# Side-chain swaps in a nanobody against ribosomal protein L22e

The target is ribosomal protein L22e from Pucciniales.

Target sequence: MTSKAAVSHKFFVDFKKPASDGVFDGPAFEKFLHDRIKVDGRAGQLGDKIKIQSEGVHKLSVSSTIPFSKRYLKYLTKKFLKKHQIRNYIRVIASSKNTYELRYFLVDEPDAEEEDDA

Starting nanobody, numbered sequentially along the chain: QVQLQESGGGLVQAGGSLRLSCAASGSISDSAIWTWYRQAPGKQREWVATMFPSGSLNYASSVEGRFTLSRDNAKNTVYLQMNSLKPEDTAVYYCNLLQDRVRYWGQGTQVTVSS

Here is the predicted structure of the unmutated complex.
């Protein structure tokens, strides 16, 4: 909400399993985030306020010097999954305080409820 | 239920070509994801190529430019055209279909590339 804090936020999305299986395109996700994250109400103009970095081929980070919530990252991740028609198969799970993990949601596996972590 | 049948494997010399087929029986969803994997002896199964419901294609870097994924909409069949084959491509190739939160696997087809 406010940009008064100079403290950076850093969140991760771990997509190791679906990416290694070929059902998740990490580079496309990185571009999607770049194009969709809004700064001052405008998408795709990240400037020096938001940095998206690949952390190997199976994970990326989003760093911010402005207000940027973990929930906003979850929302955008779900949008990407819906755009590529894989939302029915993949869930966005909080695996730690600063990390979401993409896991399969399959009939023969226990259902994992999607949770927001602050 | 869905059953998958791979075909088209065989022995080929390096530099040659093969076309693998994966035919599905049963009802195929518009949201299905078709994937090819391969497994060489003593190695972990690795991803080769994916056709997303949108029609977008994605390839492992080791095969990009040499392998082409395509589909015959009328026959519920996907194809993997493998060109410029290398001995490193030797493996059992498996077709996988993900739909309605269920994975379906074929039995695999052997591809052997001699040098």
């Amino acid at each position: 909400m406010t940009s008064k804090a100079a403290v950076s936020h850093k969140f991760f999305v771990d997509f190791k399993k679906p990416a290694s299986d070929g059902v998740f395109d990490g580079p496309a996700f990185e571009k999607f985030l770049h194009d969709r994250i809004k700064v001052d109400g405008r998408a795709g103009q990240l400037g020096d306020k938001i940095k998206i970095q690949s952390e190997g081929v199976h994970k990326l980070s989003v760093s911010s010097t402005i207000p940027f919530s973990k929930r906003y990252l979850k929302y955008l991740t779900k949008k990407f999954l819906k755009k590529h028609q894989i939302r029915n198969y993949i869930r966005v799970i909080a695996s730690s305080k600063n990390t979401y993990e993409l896991r399969y949601f399959l009939v023969d596996e226990p259902d994992a409820e999607e949770e927001d972590d602050a | 239920q869905v059953q998958l049948q791979e075909s088209g494997g065989g022995l080929v010399q390096a530099g040659g070509s093969l076309r693998l087929s994966c035919a599905a029986s049963g009802s195929i969803s518009d949201s299905a994801i078709w994937t090819w994997y391969r497994q060489a002896p003593g190695k972990q199964r690795e991803w080769v190529a994916t056709m997303f419901p949108s029609g977008s294609l994605n390839y492992a870097s080791s095969v990009e430019g040499r392998f082409t994924l395509s589909r015959d909409n009328a026959k519920n069949t996907v194809y993997l055209q493998m060109n410029s084959l290398k001995p490193e491509d030797t493996a059992v190739y498996y077709c996988n279909l993900l739909q309605d939160r269920v994975r379906y696997w074929g039995q695999g087809t052997q591809v052997t590339v001699s040098s």

All structures and binding outcomes here are computed predictions, and none comes from an experiment.

## Step 1: S54T

With S54T in CDR2, the nanobody ranks better than the starting design. Its Ser54 only grazes the target's Gln85, whereas threonine rests against both Gln85 and the neighboring His84. Threonine keeps the hydroxyl and adds a methyl group, which probably fills a little space at the end of this target helix. The swap is carried forward.

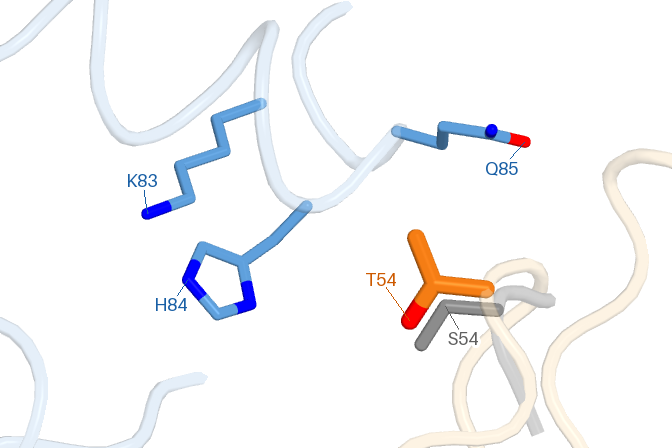
S54T beside target Lys83, His84 and Gln85, with the old side chain in gray, the new one in orange and the target's residues in blue. Dashes in these pictures mark polar contacts in a single prediction; the text counts only contacts that most of the models share.

## Step 2: L98N

L98N, in CDR3, ranks far worse than the best design so far and is dropped. The binder's Leu98 lies against the target's Tyr89, and with asparagine the complex can no longer be modelled reliably. The two side chains are similar in size, so the likely problem is a polar amide where the aromatic ring had a hydrocarbon partner.

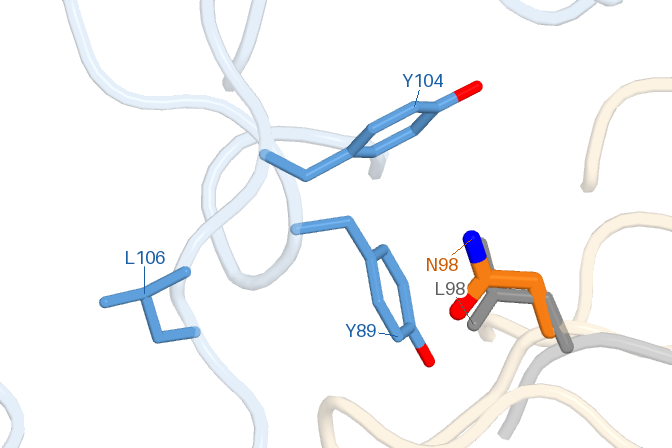
L98N with target Tyr89, Tyr104 and Leu106.

## Step 3: L98I

Trying L98I gives a design that is expected to be a weaker binder, so leucine stays. Isoleucine still meets the target's Tyr89 and also reaches its Leu106. Elsewhere, binder Arg103 gains a salt bridge to target Glu109, but binder Val102 loses touch with target Val107. Isoleucine branches closer to the backbone than leucine does, which may nudge CDR3 into a less favorable fit.

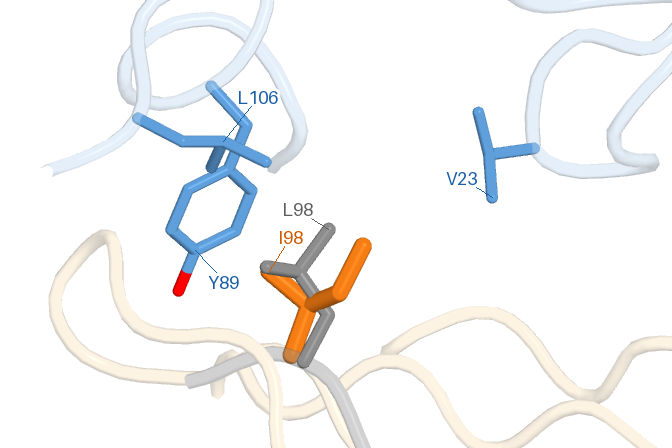
L98I among target Val23, Tyr89 and Leu106.

## Step 4: F52Y+D100G

F52Y+D100G leaves the ranking about where it was, and neither swap is kept. In CDR2, Tyr52 retains the phenylalanine's contacts with target Val23 and Ile86 and adds hydrogen bonding to the backbone of target Gly22 and Val23. In CDR3, Gly100 is as marginal to target Tyr89 and Val107 as the aspartate was, while binder Arg101 loses a hydrogen bond to the backbone of target Phe105. A gain and a loss may cancel, or both may matter little.

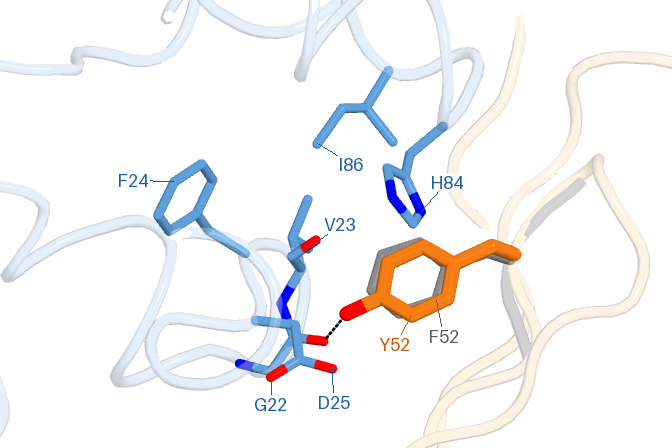
F52Y with target Gly22, Val23, Phe24 and Ile86.

## Step 5: L98E

The L98E design is expected to be a much weaker binder and is discarded. Where the binder's leucine sat against target Tyr89, glutamate leaves no dependable model of the complex. A carboxylate is costly to remove from water without a countercharge, and the result fits with asparagine's in suggesting that this position needs a nonpolar side chain.

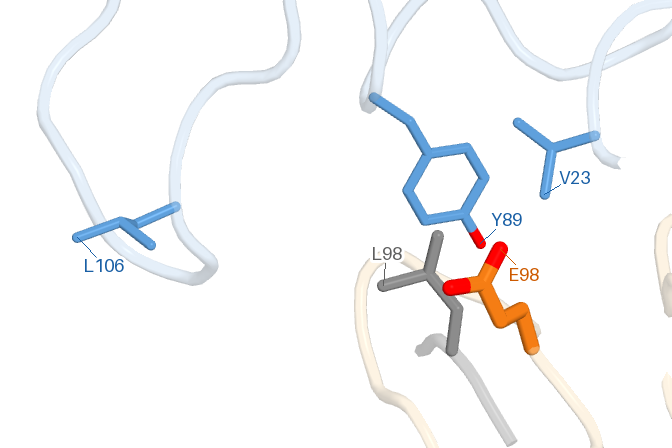
L98E near target Val23, Tyr89 and Leu106.

## Step 6: A32Y+R101V

Together, A32Y+R101V rank far worse, and both are left behind. No trustworthy placement of the nanobody emerges. Its Ala32, in CDR1, hardly reaches target Tyr89, but its Arg101 runs along target Phe105, Leu106 and Val107, hydrogen bonding to the Phe105 backbone and pairing main chain to main chain with Val107. Valine may be too short to cover that stretch, or tyrosine too large for position 32. The pair does not separate these explanations.

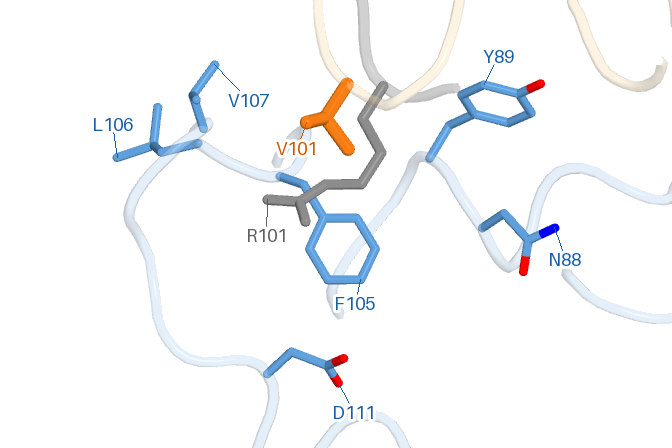
R101V alongside target Tyr89, Phe105, Leu106 and Val107.

## Step 7: S31G

S31G, in CDR1, makes no real difference to the ranking and is not adopted. The binder's Ser31 hydrogen bonds to target Tyr89 through both its side chain and its backbone, and glycine preserves only the backbone bond. The serine hydroxyl therefore seems to contribute little, perhaps because water serves as an equally good partner.

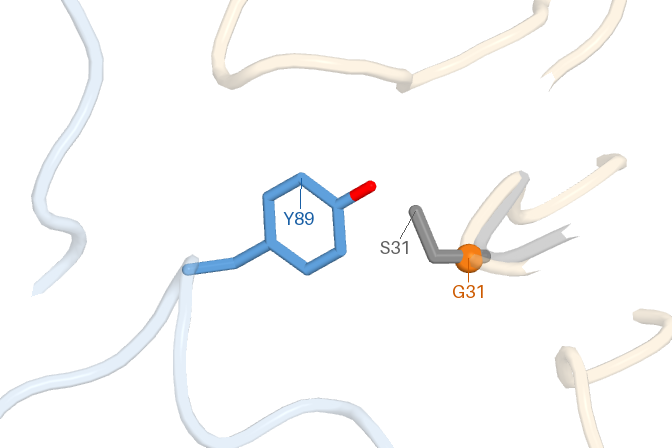
S31G next to target Tyr89.

## Step 8: S31N+F52Y

The pair S31N+F52Y is expected to make a stronger binder, and it joins Thr54 in the best design so far. The binder's Asn31 keeps the serine's hydrogen bonding to target Tyr89 and is long enough to lean against that residue too. Tyr52 again offers its hydroxyl to the backbone of target Gly22 and Val23 while staying in contact with Val23 and Ile86. Both swaps add an interaction without giving one up, but neither is tested alone, so the credit belongs to the pair.

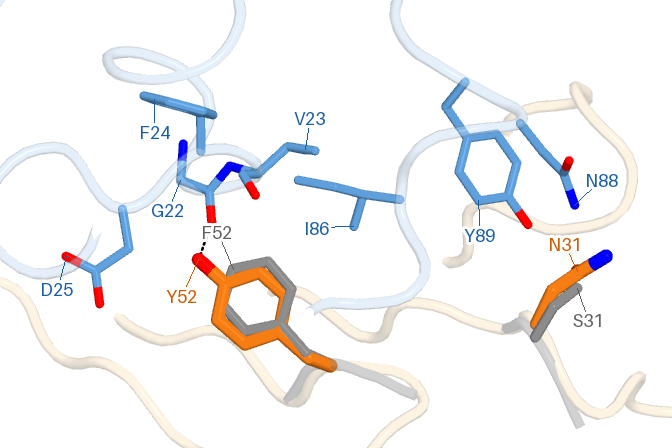
S31N+F52Y with target Gly22, Val23, Ile86 and Tyr89.

## Step 9: L98I+V102R

L98I+V102R ranks level with the best design so far, which stays unchanged. The binder's Ile98 maintains contact with target Tyr89, and Arg102 keeps the valine's contact with target Val107 while forming a salt bridge to Asp108. Contact with target Leu106 passes from binder Arg101 to Arg103. Since L98I alone ranked worse in step 3, its cost may be offsetting a benefit from the arginine.

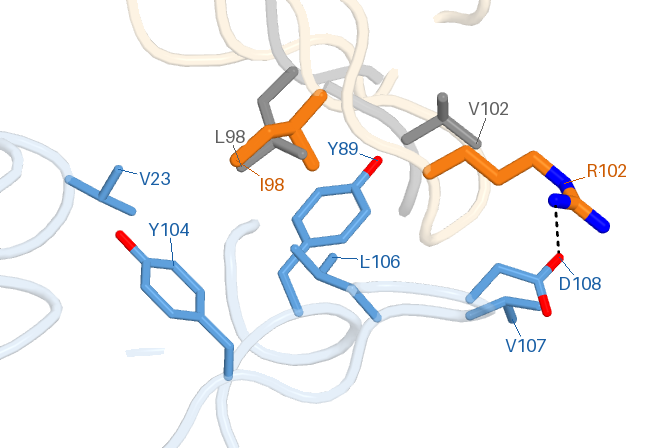
L98I+V102R with target Tyr89, Leu106, Val107 and Asp108.

## Step 10: N58Y+L98H

With N58Y+L98H the design ranks far worse and is set aside. The binder's Asn58, in CDR2, only skims target Asp25, while Leu98 sits against target Tyr89. After the swaps, the docking is too uncertain for contacts to be read. The polar histidine is the likelier cause, given how asparagine and glutamate fared at position 98, although the tyrosine cannot be ruled out.

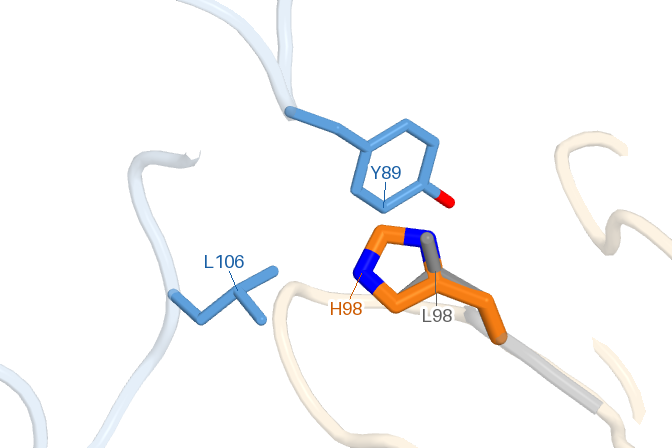
L98H near target Tyr89 and Leu106, with the variant superimposed on the earlier design's pose.

## Step 11: D100S+R103K

Predicted binding is essentially unchanged by D100S+R103K, and these CDR3 swaps are not retained. The binder's Ser100 lacks the backbone hydrogen bond that Asp100 makes to target Tyr89 in the current design. Lys103 preserves the salt bridge to target Asp21 and trades arginine's hydrogen bond with target Tyr104 for close contact with Tyr104 and Leu106. This suggests that either positively charged side chain can serve opposite Asp21.

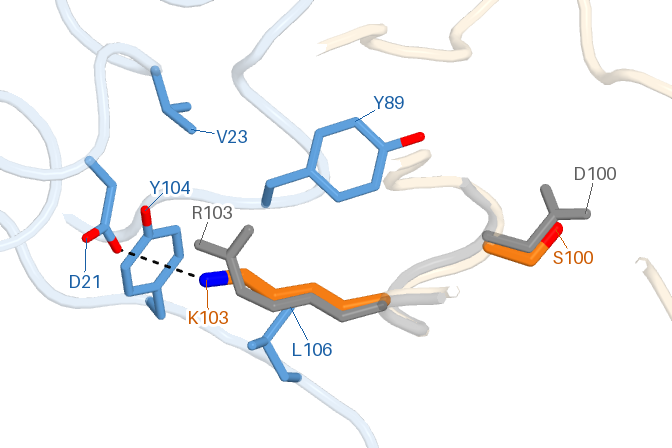
D100S+R103K with target Asp21, Tyr89, Tyr104 and Leu106.

## Step 12: N31M

N31M ranks worse, so the binder keeps Asn31. Methionine retains the backbone hydrogen bond to target Tyr89, but its side chain lies against target Gln85, giving up asparagine's hydrogen bond and close contact with the tyrosine. Binder Asp100 also loses its backbone bond to Tyr89, while binder Arg103 picks up target Leu106. A looser hold on Tyr89 is one possible reason, though step 7 warns against attributing much to the side-chain hydrogen bond alone.

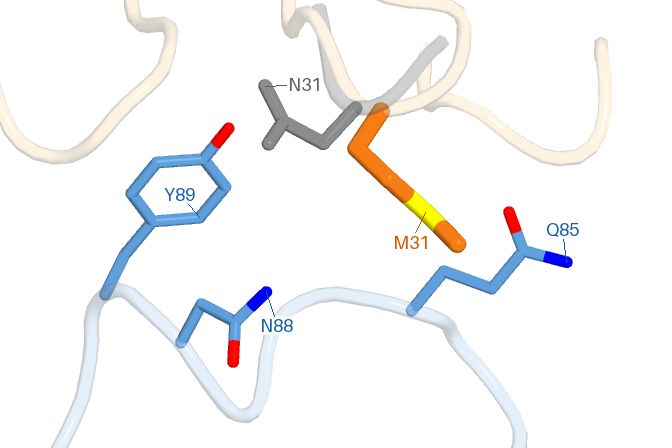
N31M with target Gln85, Asn88 and Tyr89.

## Step 13: T50W

A much weaker binder is expected from T50W, in CDR2, and the swap goes no further. The binder's Thr50 hydrogen bonds to the backbone of target Gly22, and tryptophan leaves the complex without a credible predicted arrangement. Glycine lets a partner come very close to the main chain, so a bulky indole probably has no room here. It also removes the threonine hydroxyl.

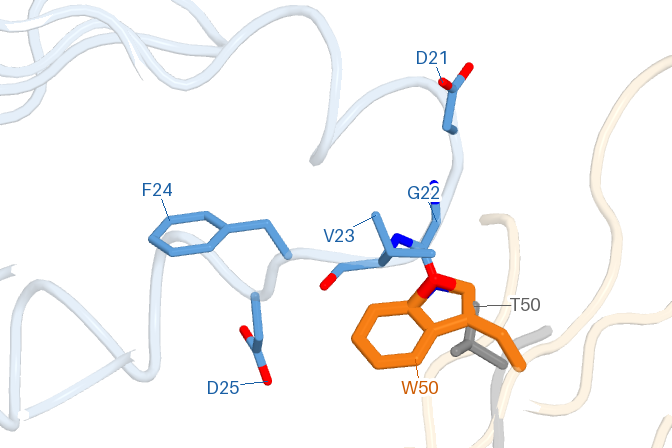
T50W facing target Asp21, Gly22, Val23 and Phe24.

## Step 14: L98M

L98M ranks about the same as the best design so far, and leucine remains. Methionine keeps the contact with target Tyr89, shows a backbone hydrogen bond to it and extends to target Leu106. Being nonpolar and flexible, it can presumably adapt to the space leucine fills. As with isoleucine, reaching Leu106 does not in itself bring a better ranking.

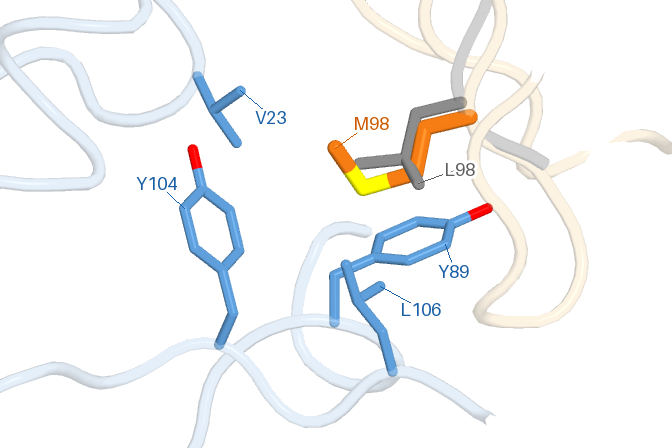
L98M among target Val23, Tyr89, Tyr104 and Leu106.

## Step 15: V102R

On its own, V102R is expected to give a stronger binder, and it is carried forward. Like valine, the binder's Arg102 rests against target Val107, but it also forms a salt bridge with Asp108, at the start of the target's acidic tail. Arginine suits this pair of neighbors because it has a hydrocarbon stem and a charged tip. The result supports the idea that L98I masked its benefit in step 9.

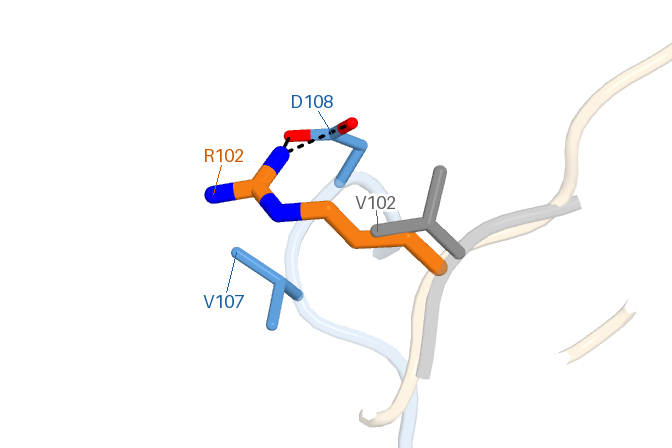
V102R beside target Val107 and Asp108.

## Step 16: R102Y

Under R102Y the design ranks worse, and arginine is retained. The binder's Tyr102 still touches target Val107 but cannot form the salt bridge to Asp108, and the neighboring Arg101 loses its close contact with Val107. With both valine and tyrosine falling behind arginine, the advantage at this position appears to come from charge more than size.

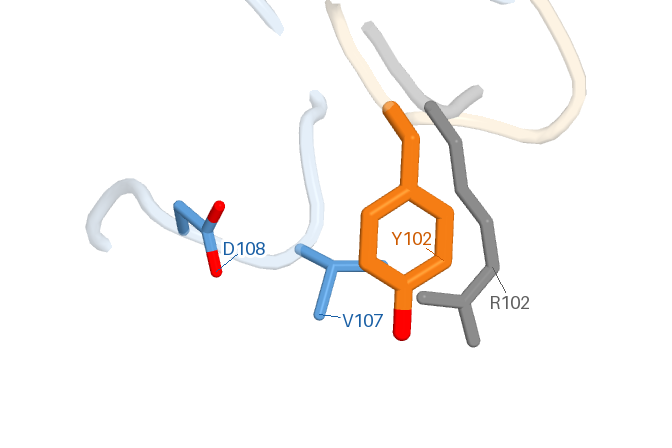
R102Y with target Val107 and Asp108.

## Step 17: N58Y+Q99E

N58Y+Q99E is expected to be a weaker binder and is not taken up. The binder's Tyr58 now lies against target Asp25 and hydrogen bonds to it, while Glu99, like the glutamine before it, scarcely meets target Tyr89. Binder Arg103 switches its salt bridge from target Asp21 to Glu109, Asn31 no longer leans on target Tyr89, and Arg101 leaves target Leu106.

Extra negative charge in CDR3 may be unwelcome near these acidic target residues, but neither swap is isolated. Tyr58 is at least compatible with a modelled complex, which adds to the suspicion of His98 in step 10.

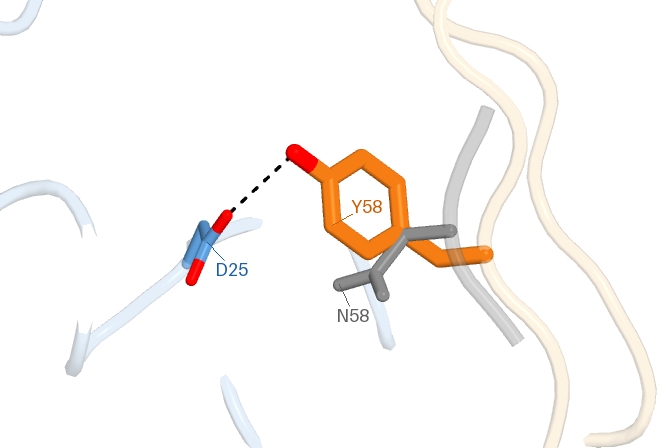
N58Y next to target Asp25.

## Step 18: N31L

The ranking holds roughly steady with N31L, and asparagine stays. The binder's Leu31 behaves much like the methionine of step 12: it keeps the backbone bond to target Tyr89 and settles against target Gln85, while binder Asp100 loses its backbone bond to Tyr89. The contacts do not explain why leucine is tolerated when methionine ranks worse. Asparagine's side-chain interactions with Tyr89 seem to be replaceable.

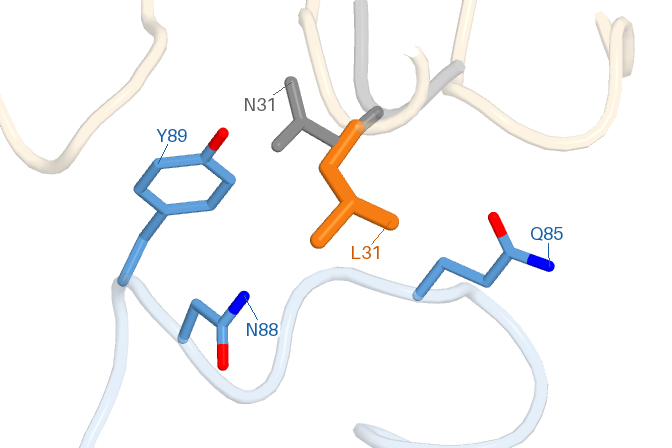
N31L with target Gln85, Asn88 and Tyr89.

## Step 19: T50H+R102Y

T50H+R102Y ranks far worse, and neither swap is kept. The binder's His50 presses against target Gly22 and Val23 but lacks threonine's hydrogen bond to the Gly22 backbone, which binder Asn58 now bonds to instead. Tyr102 again stays on target Val107 without the Asp108 salt bridge, and binder Arg101 loses target Leu106. R102Y alone caused a smaller drop, so histidine probably adds to the damage, in line with the result for tryptophan at position 50.

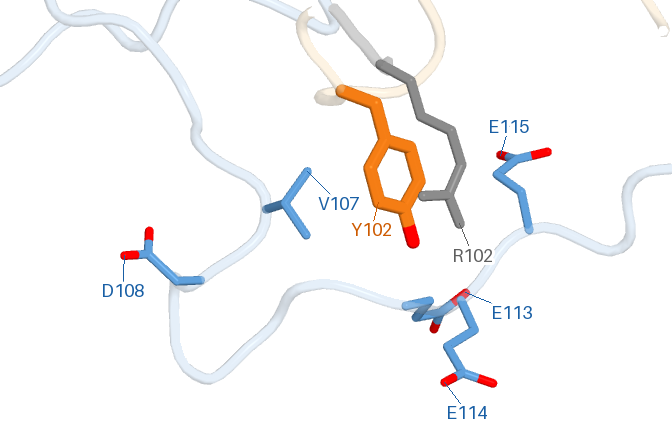
R102Y with target Val107, Asp108 and Glu113 to Glu115.

## The final design

The best design overall comes from step 15 and carries S31N+F52Y+S54T+V102R. It ranks far better than the starting nanobody, and its interface is predicted with confidence.

Final sequence: QVQLQESGGGLVQAGGSLRLSCAASGSISDNAIWTWYRQAPGKQREWVATMYPTGSLNYASSVEGRFTLSRDNAKNTVYLQMNSLKPEDTAVYYCNLLQDRRRYWGQGTQVTVSS

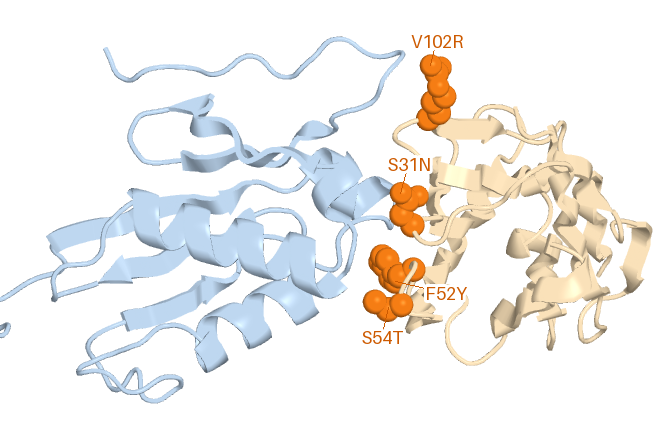
The whole final complex, with the target in pale blue, the binder in pale orange and the side chains that differ from the start as orange spheres.

## What the predictions favor against L22e

The target's Tyr89 gathers binder residues 31, 33, 98 and 100 around it. The predictions favor a nonpolar side chain of suitable shape at 98: leucine or methionine, with isoleucine less suitable. Position 31 is more forgiving. Asparagine arrives there in a favorable pair, and leucine ranks similarly, though methionine does not.

The target's Asp21, Gly22 and Val23 meet binder Thr50 and Tyr52, along with the framework residues Tyr37 and Trp47, which are never varied. Position 50 appears to need a small side chain that can hydrogen bond to the target backbone. An aromatic ring at 52 covers Val23, and threonine is favored over serine at 54, beside the target's His84 and Gln85.

Along the target's Tyr104 to Asp108, the predictions favor the binder's run of arginines. Arg101 follows the target chain and is best left in place, although its only replacement comes paired with another swap. Arg102 bridges to Asp108, and position 103 supplies a positive charge to Asp21, as either arginine or lysine.

The swaps to avoid are polar or charged side chains at binder position 98, large rings at 50 and loss of the positive charge at 102. Added negative charge in CDR3 and bulk at 32 also deserve caution, though the evidence against them comes only from paired swaps.